The target is 2-amino-4-hydroxy-6-hydroxymethyldihydropteridine pyrophosphokinase.

Target sequence: MAVVYVAMGSNLGRRVATLGLAKEQLVAVGGLVLTDSSPYYETEPESIPSPPEADSRAGPGGLDQPHFINSVLRLQTDLAPAELLQRLQRIEQALGRQRGIRWGPRTIDLDVLLYDDIVMREEALEIPHPRMHERRFVLEPLCDIAPEIRHPLLGKTARELLKGLNREETIRHQV

Starting minibinder: SRRERRTEAIAVEFSRIQDEAYPLFEEMQKLGDPALDRLAEETDRRFEEIDRLFEKAQGIRRRR

Predicted complex (target, then binder):
């Protein structure tokens, strides 16, 4: 039985209900037990930082991106990593449908962050998630439920990774 | 918290009701009656308002 961490995000439609439905579907099929769920987080509307080649200019979209509500879940599972990914993808497809323009779309993203302390790099699945250590919307909720969980490649805890992000932001704002 | 879990559970059940209602809104539009069209649109606006209230009640944390 493995301990796994999954990031959830929803950015359109009934976001709270969609996240709740995802949790229900995760445990409904068997092979997964939800053992903890972080609080929900959202960032305020603001331009997403442009890539370096875009510099400080607004890109073609110029507009703010849709906001996500994000959370991190801890689960226990007997599923192998590839089987877990397939289960997540099925839930994404079942919940992430677009309706007509009049009735609004719905989206849900589910990402594997950690699977015990394994390191896996396959074309369809990387564990640890390749960008989790750079993402505040992952590290904040992860710290709420597992601040001492160690990134198996970087050797740092979630708390230490989040602290590093905070220090970088502070330096940038002071300049 | 117990309140946040309860809020989410209610939002989930309300979402199921909305999913059952939207096909009926489409059937109402097929009838070609402007009053029924307006009713469906107003009801959908109320659903969106309720969804925003669920988010407020959930106590979603915002990054400062």
């Amino acid at each position: 039985m493995a301990v796994v961490y999954v990031a959830m995000g929803s950015n359109l439609g009934r976001r709270v209900a969609t996240l709740g439905l995802a949790k229900e579907q995760l445990v409904a099929v068997g092979g997964l037990v939800l053992t903890d769920s972080s609080p929900y987080y959202e960032t305020e509307p603001e331009s997403i930082p442009s890539p370096p080649e875009a510099d400080s200019r607004a890109g073609p979209g110029g507009l703010d991106q849709p906001h996500f509500i994000n959370s991190v879940l801890r689960l226990q599972t007997d599923l192998a990593p590839a089987e877990l990914l397939q289960r997540l993808q099925r839930i994404e497809q079942a919940l992430g449908r677009q309706r007509g323009i009049r009735w609004g779309p719905r989206t849900i993203d589910l990402d594997v962050l950690l699977y015990d302390d394994i390191v896996m790099r396959e074309e369809a699945l990387e564990i640890p998630h390749p960008r989790m250590h750079e993402r505040r919307f992952v590290l904040e909720p992860l710290c709420d439920i597992a601040p001492e969980i160690r990134h198996p490649l970087l050797g740092k805890t979630a708390r230490e990774l989040l602290k590093g992000l905070n220090r970088e932001e502070t330096i940038r704002h002071q300049v | 918290s117990r309140r946040e879990r309860r809020t989410e559970a209610i939002a989930v059940e309300f979402s199921r009701i909305q999913d059952e209602a939207y096909p009926l809104f489409e059937e109402m539009q097929k009838l070609g009656d402007p009053a029924l069209d307006r009713l469906a649109e107003e009801t959908d606006r109320r659903f969106e308002e309720i969804d925003r209230l669920f988010e407020k009640a959930q106590g979603i944390r915002r990054r400062r």

All structures and binding outcomes here come from computation, and none has been measured.

## Trial 1: D19E/Q29E

The predicted interface for D19E/Q29E is far worse than that of the reference, the best design so far, which for now is the starting binder. In the reference's first helix, D19 forms salt bridges with target R14 and R106, and Q29 hydrogen-bonds to target R102. The variant cannot be placed reliably on the target, so it offers no new contacts to read. Glutamate keeps the charge at 19 but reaches one carbon farther, which may spoil the paired bridges, although either change could be responsible.

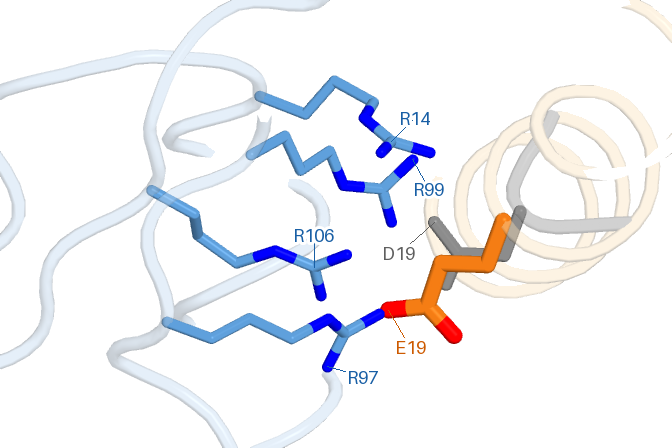
D19E near target R14 and R106, with the variant overlaid on the earlier pose; in close-ups the old side chain is gray, the new one orange and the target's residues blue. The close-ups each come from a single predicted structure, whose polar contacts are dashed; the text follows the consensus of the predictions, so the two can differ.

## Trial 2: A40G/E55W

With A40G/E55W, the reference is expected to remain the better binder. Both positions lie in the second helix. E55 pairs with target R15 and rests against V16, whereas tryptophan lies against target R15, E42 and I69 with no salt bridge. The added bulk may not repay the lost charge pair. Position 40 only grazes target W103 either way, but glycine could also loosen the helix.

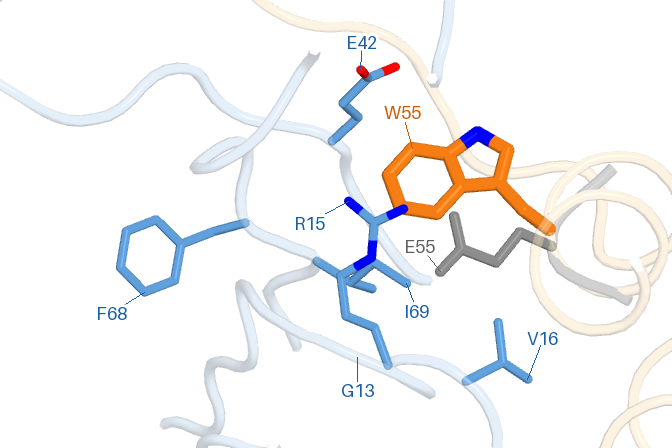
E55W among target R15, V16, E42 and I69.

## Trial 3: Q58V/I60H

Q58V/I60H is predicted to harm binding. Valine at 58 keeps glutamine's partners, target V16 and Y40. In the binder's following loop, I60 nestles among target Y40, Y41, E42 and I69; histidine gains a hydrogen bond to E42 but leaves both tyrosines. Binder S15 also loses its backbone hydrogen bond with target R14, while E55 gains one to the backbone of target R15. The lost nonpolar packing at 60 is a plausible cause.

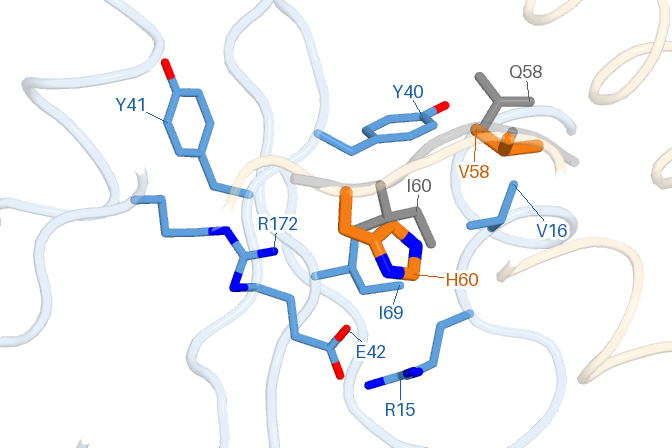
Q58V and I60H beside target V16, Y40, Y41, E42 and I69.

## Trial 4: D19L/D51N

Modeling suggests that the binder loses much of its affinity upon D19L/D51N, and no dependable complex emerges. Leucine cannot replace the salt bridges from D19 to target R14 and R106. D51, in the second helix, also lies against R14, and asparagine neutralizes it. Removing two negative charges beside the same arginine probably explains the result.

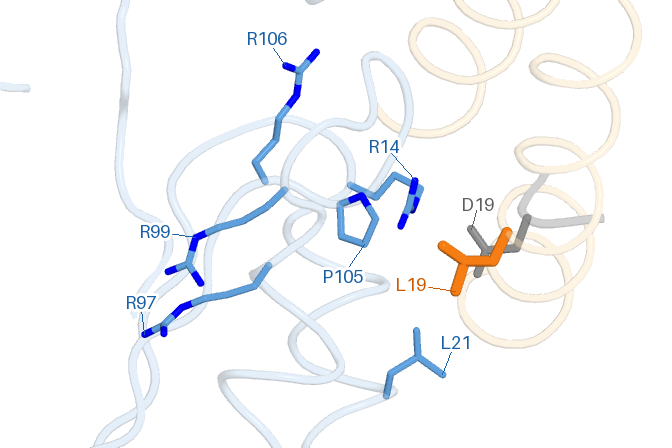
D19L near target R14 and R106.

## Trial 5: V12Y/D19Y

The model says V12Y/D19Y greatly weakens the interface, leaving the binder's position uncertain. V12 fits against A17, G20 and L21 on a target helix. Small residues such as alanine and glycine let helices approach closely, so a tyrosine may be too large here. The other tyrosine removes the charge at 19, and the two effects cannot be separated.

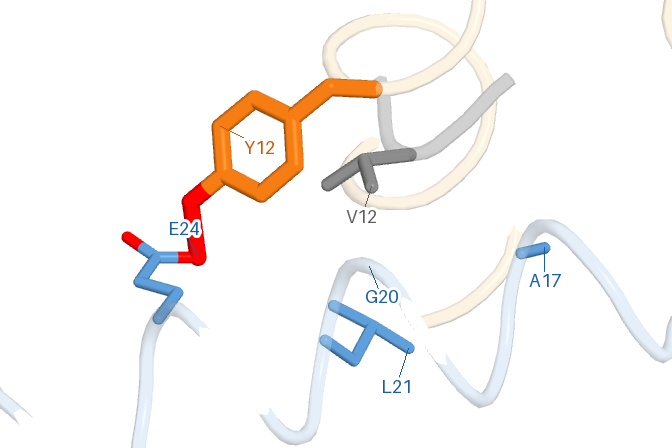
V12Y facing target A17, G20, L21 and E24.

## Trial 6: Y22I/R62E

In the modeled complex, Y22I/R62E binds far less favorably than the reference, with no trustworthy pose. Y22, in the first helix, packs against target W103, and isoleucine offers that ring less flat surface. R62, in the binder's terminal strand, pairs with target E42, so glutamate there could turn attraction into repulsion. Either change may contribute.

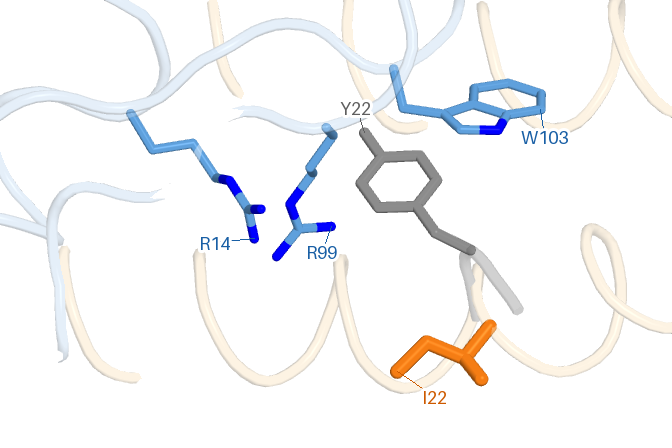
Y22I near target W103, with the variant overlaid on the earlier pose.

## Trial 7: Q18M/F25Y

The computed interface for Q18M/F25Y is far worse than the reference's, and again the binder is not placed with any certainty. In the first helix, Q18 lies against target R14 and F25 against target W103. Methionine removes a polar amide beside an arginine, and tyrosine adds a hydroxyl that needs room and a partner. The old contacts do not explain why such modest changes cost so much.

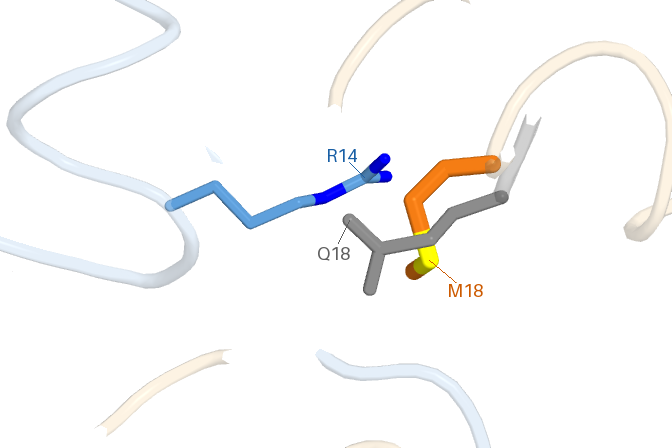
Q18M beside target R14, with the variant overlaid on the earlier pose.

## Trial 8: D44H/E55D

With D44H/E55D, the reference is predicted to be outperformed. Position 44, in the second helix, touches target W103 before and after, but histidine's ring may suit the indole better than a carboxylate does. Aspartate at 55 gives up contact with target V16 yet keeps the salt bridge to R15, which tryptophan lost in trial 2. Neither change can be credited alone, and both carry forward into the new reference.

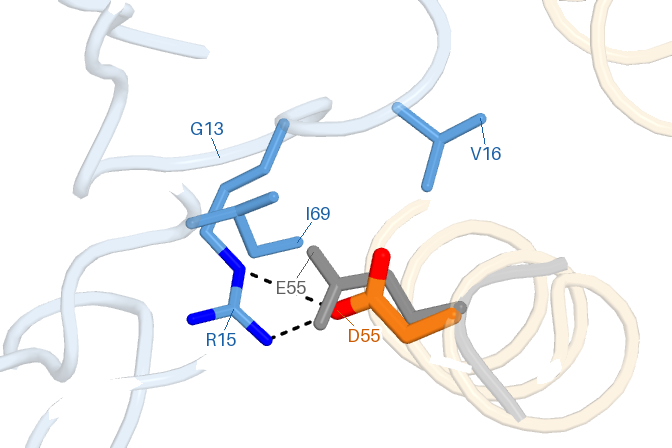
E55D beside target R15 and V16.

## Trial 9: Y22I/F25M

For predicted binding, Y22I/F25M is harmful. In the current reference, Y22 packs against target W103 and G104, and F25 against W103. Both replacements still reach the tryptophan, but the G104 contact disappears. Binder Q18 also loses a hydrogen bond to target R14, while Q29 gains one to target R102. Aromatic rings seem to cover this loop better than aliphatic chains. Since Y22I holds a pose here, R62E becomes more suspect in trial 6, though the reference differs.

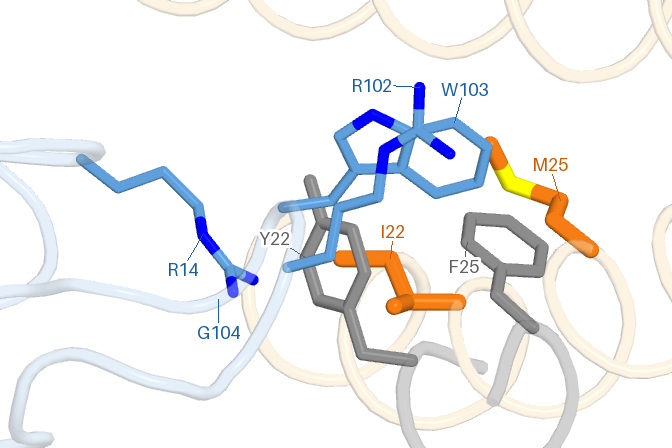
Y22I and F25M around target W103 and G104.

## Trial 10: Q29W/E41I

Modeling suggests a loss of affinity upon Q29W/E41I. Q29 touches target R102 and W103, but the larger tryptophan reaches only R102. In the second helix, E41 forms a salt bridge with that arginine, which isoleucine exchanges for packing on W103. Greater hydrophobicity brings no evident benefit at this loop, and the loss could come from either position.

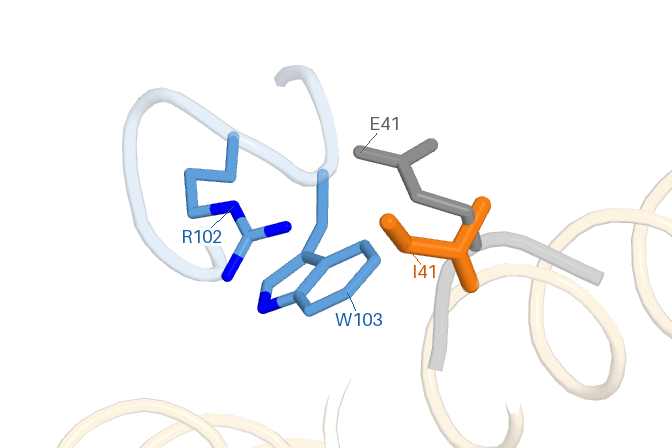
E41I near target R102 and W103.

## Trial 11: E26H/E41W

The model says E26H/E41W weakens the interface. Histidine at 26, in the first helix, keeps glutamate's contact with target W103 and adds R102. Tryptophan at 41 loses the bridge to R102 and finds no lasting partner, and binder Q18's hydrogen bond to target R14 disappears. Two acids are removed near an arginine, which may outweigh the extra packing.

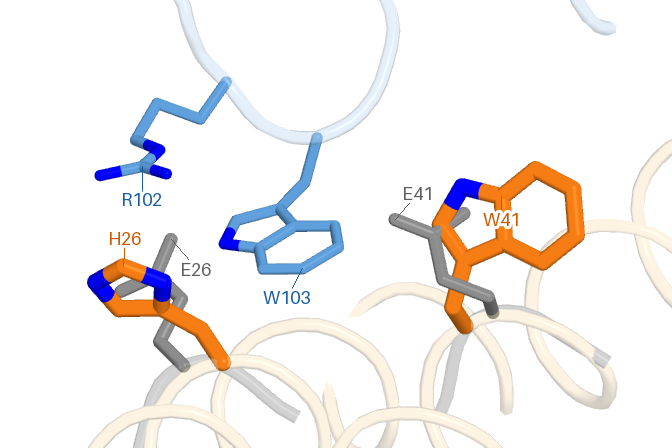
E26H and E41W near target R102 and W103, with the old binder overlaid on the new pose.

## Trial 12: A11P/R16K

In the modeled complex, A11P/R16K binds less favorably than the reference. Lysine at 16 preserves arginine's salt bridge with target E24 and adds packing on L21. Proline at 11 keeps alanine's contact with target A17 and adds V16. However, binder E8 pulls away from target V16 and G20. Proline cannot donate a backbone hydrogen bond, so it may distort the first helix at a cost that the new contacts do not cover.

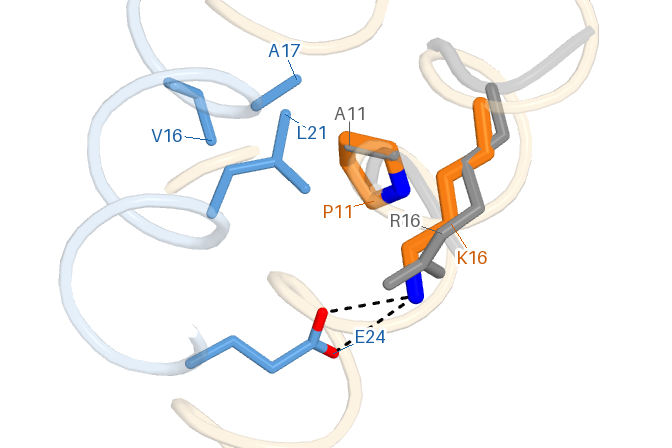
A11P and R16K facing target V16, A17, L21 and E24.

## Trial 13: Q58M/R63I

The predicted interface for Q58M/R63I is better than the reference's. Methionine at 58 keeps the contacts with target V16 and Y40, offering them a less polar surface. In the terminal strand, R63 sits close to the like charge of target R136. Isoleucine removes that repulsion and packs among target Y41, T43, R136, F137 and E140, while its backbone hydrogen-bonds with target E42 and E44.

Branched side chains such as isoleucine favor strands, which may help this segment pair with the target's own. The contacts point to position 63, though it is not tested alone. Both changes carry forward into the new reference.

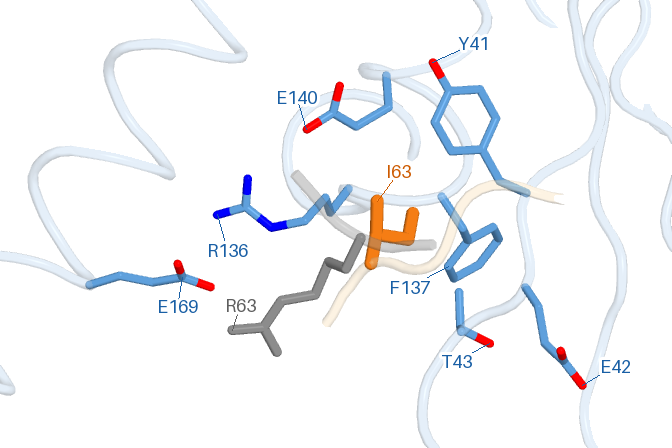
R63I among target Y41, E42, T43, R136, F137 and E140.

## Trial 14: D37E/A40M

With D37E/A40M, the reference is expected to be roughly matched, so it stays. In the second helix, D37 has no consistent partner, while the longer glutamate reaches target R102 to form a salt bridge. Methionine at 40, like alanine, only brushes target W103. Binder R62 gains a bridge to target E44, but E8 loses packing on target Y40 and Q29 on W103. These gains and losses may cancel.

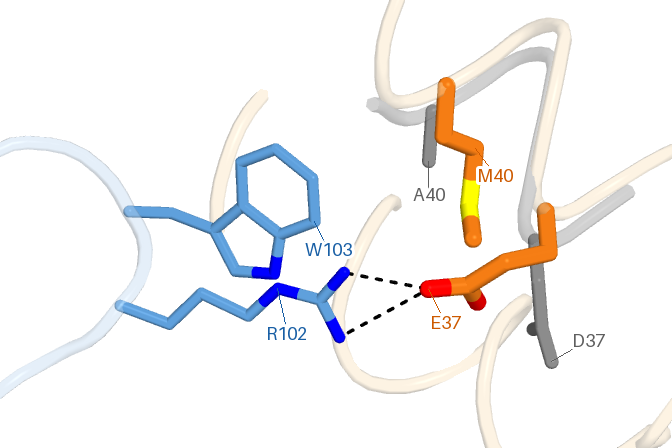
D37E and A40M near target R102 and W103.

## Trial 15: Q29E/D37E

Q29E/D37E is about inconsequential for predicted binding, and the reference stands. Glutamate at 29 keeps glutamine's packing on target W103 and adds a bridge to R102. This time E37 makes no stable contact, and binder Q18 loses its hydrogen bond to target R14. Extra salt bridges to R102 seem to be worth little, perhaps because water competes for them. The tolerance of Q29E here also shifts suspicion in trial 1 toward D19E.

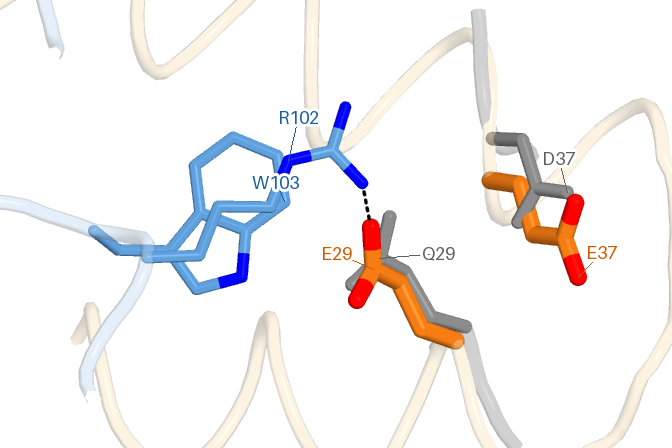
Q29E and D37E near target R102 and W103.

## Trial 16: S15D/A40M

Modeling suggests that the binder loses affinity upon S15D/A40M. S15, in the first helix, hydrogen-bonds to target R14 and R106, including a backbone bond with R14. Aspartate replaces these with salt bridges to both arginines and packs on R14 and A17. M40 has no lasting contact, and binder Q29 leaves target W103. Because A40M is tolerated in trial 14, S15D is the likelier cause. Serine's compact hydrogen bonding may fit better than a second acid close to binder D19.

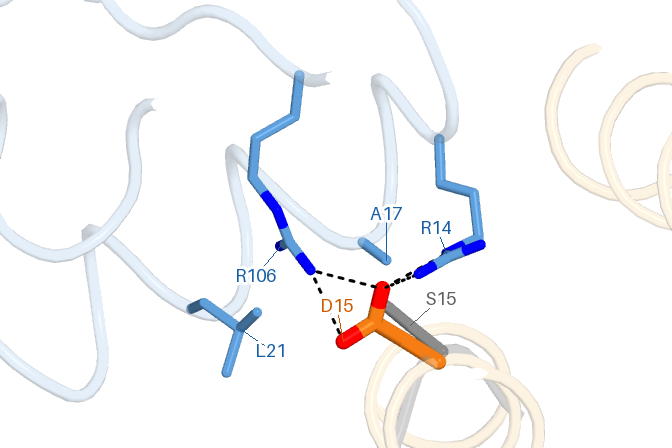
S15D among target R14, A17 and R106.

## Trial 17: E41V/D55W

The model says E41V/D55W greatly weakens the interface. Valine at 41 loses the bridge to target R102 and gains no steady partner. Tryptophan at 55 trades the bridge to target R15 for packing on R15 and I69. Along the first helix, E8, A11 and F25 lose their packing on target V16, A17 and W103, respectively, although S15 gains some on target R14. Such scattered losses suggest that the binder shifts, and as in trial 2, tryptophan at 55 accompanies a poorer prediction.

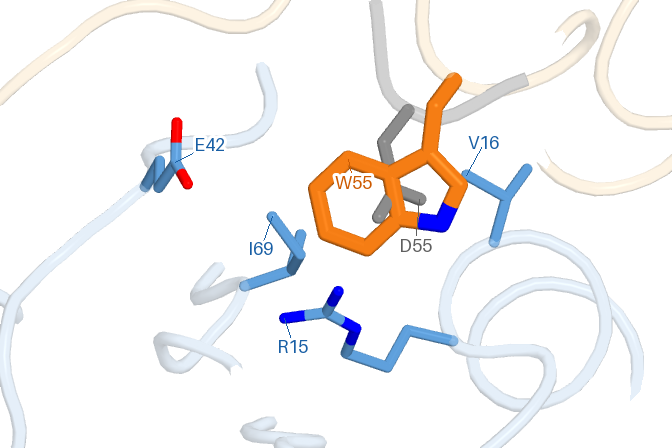
D55W among target R15, V16, E42 and I69.

## Trial 18: Q29V/E41A

In the modeled complex, Q29V/E41A binds about as favorably as the reference, which is retained. Q29's packing on target W103 and E41's bridge to target R102 give way to glancing contacts, while binder R62 gains packing on target E44. The bridge from 41 therefore appears dispensable, and its loss alone is unlikely to explain trials 10, 11 and 17. Those results may reflect the accompanying changes, or bulkier and branched residues at 41 fitting less well than alanine.

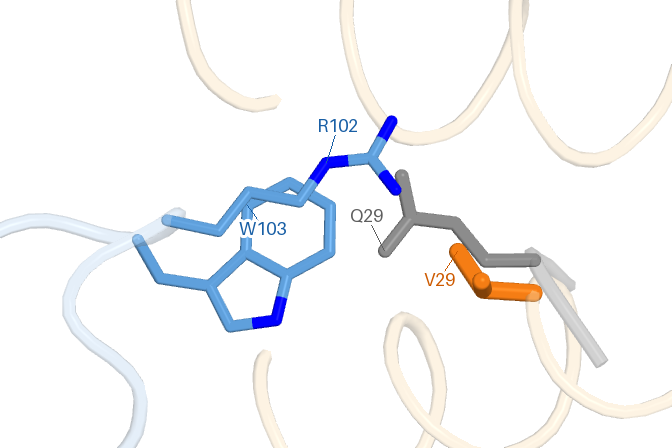
Q29V near target R102 and W103.

## Trial 19: D19E/E41F

The computed interface for D19E/E41F is worse than the reference's. Glutamate at 19 keeps the bridge to target R14 but loses R106. Binder Q18 loses its hydrogen bond to R14, and S15 loses its backbone bond to the same residue. Phenylalanine at 41 gives up target R102 without finding another steady contact. Its bulk may contribute, but the disrupted network suggests that length matters at 19 as well as charge.

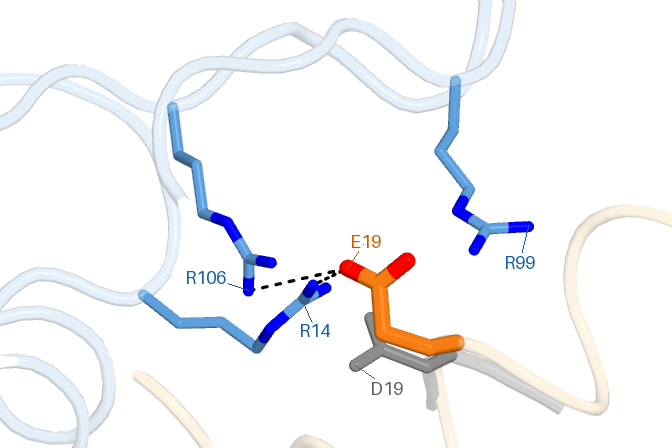
D19E beside target R14 and R106.

## The resulting design

The best design overall is the variant from trial 13. It carries D44H/E55D/Q58M/R63I and is predicted to bind far better than the start, with a confidently modeled interface.

Final sequence: SRRERRTEAIAVEFSRIQDEAYPLFEEMQKLGDPALDRLAEETHRRFEEIDRLFDKAMGIRRIR

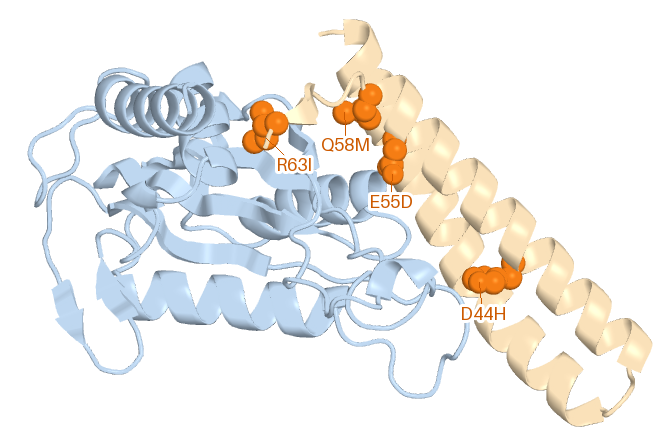
The whole final complex, with the target pale blue, the binder pale orange and the side chains that differ from the start as orange spheres.

## What the predictions favor

Because changes come in pairs, these preferences are inferences. At target R14 and R106, the predictions favor short polar side chains: aspartate at binder 19 and serine at 15, supported by Q18 and D51. Every variant that replaces D19 fares worse. Target R15 is best served by an acid at 55.

Against the target helix, the favored design has small nonpolar residues at 11 and 12, flanked by E8 and R16, which pair with target K23 and E24. Around target W103, it has rings at 22, 25 and 44. Positions 29, 37 and 41 seem to matter less, since adding or removing a bridge to target R102 can leave the prediction about unchanged.

Toward the binder's end, the predictions favor nonpolar side chains at 58, 60 and 63, packed around the target strand from Y40 to T43. Backbone hydrogen bonds from 61 and 63 secure that pairing, and R61 adds a salt bridge to target D144.

The changes to avoid are proline within the first helix, large aromatics at 12, 41 or 55, an acid at 15 or 62, and a positive charge at 63 beside target R136.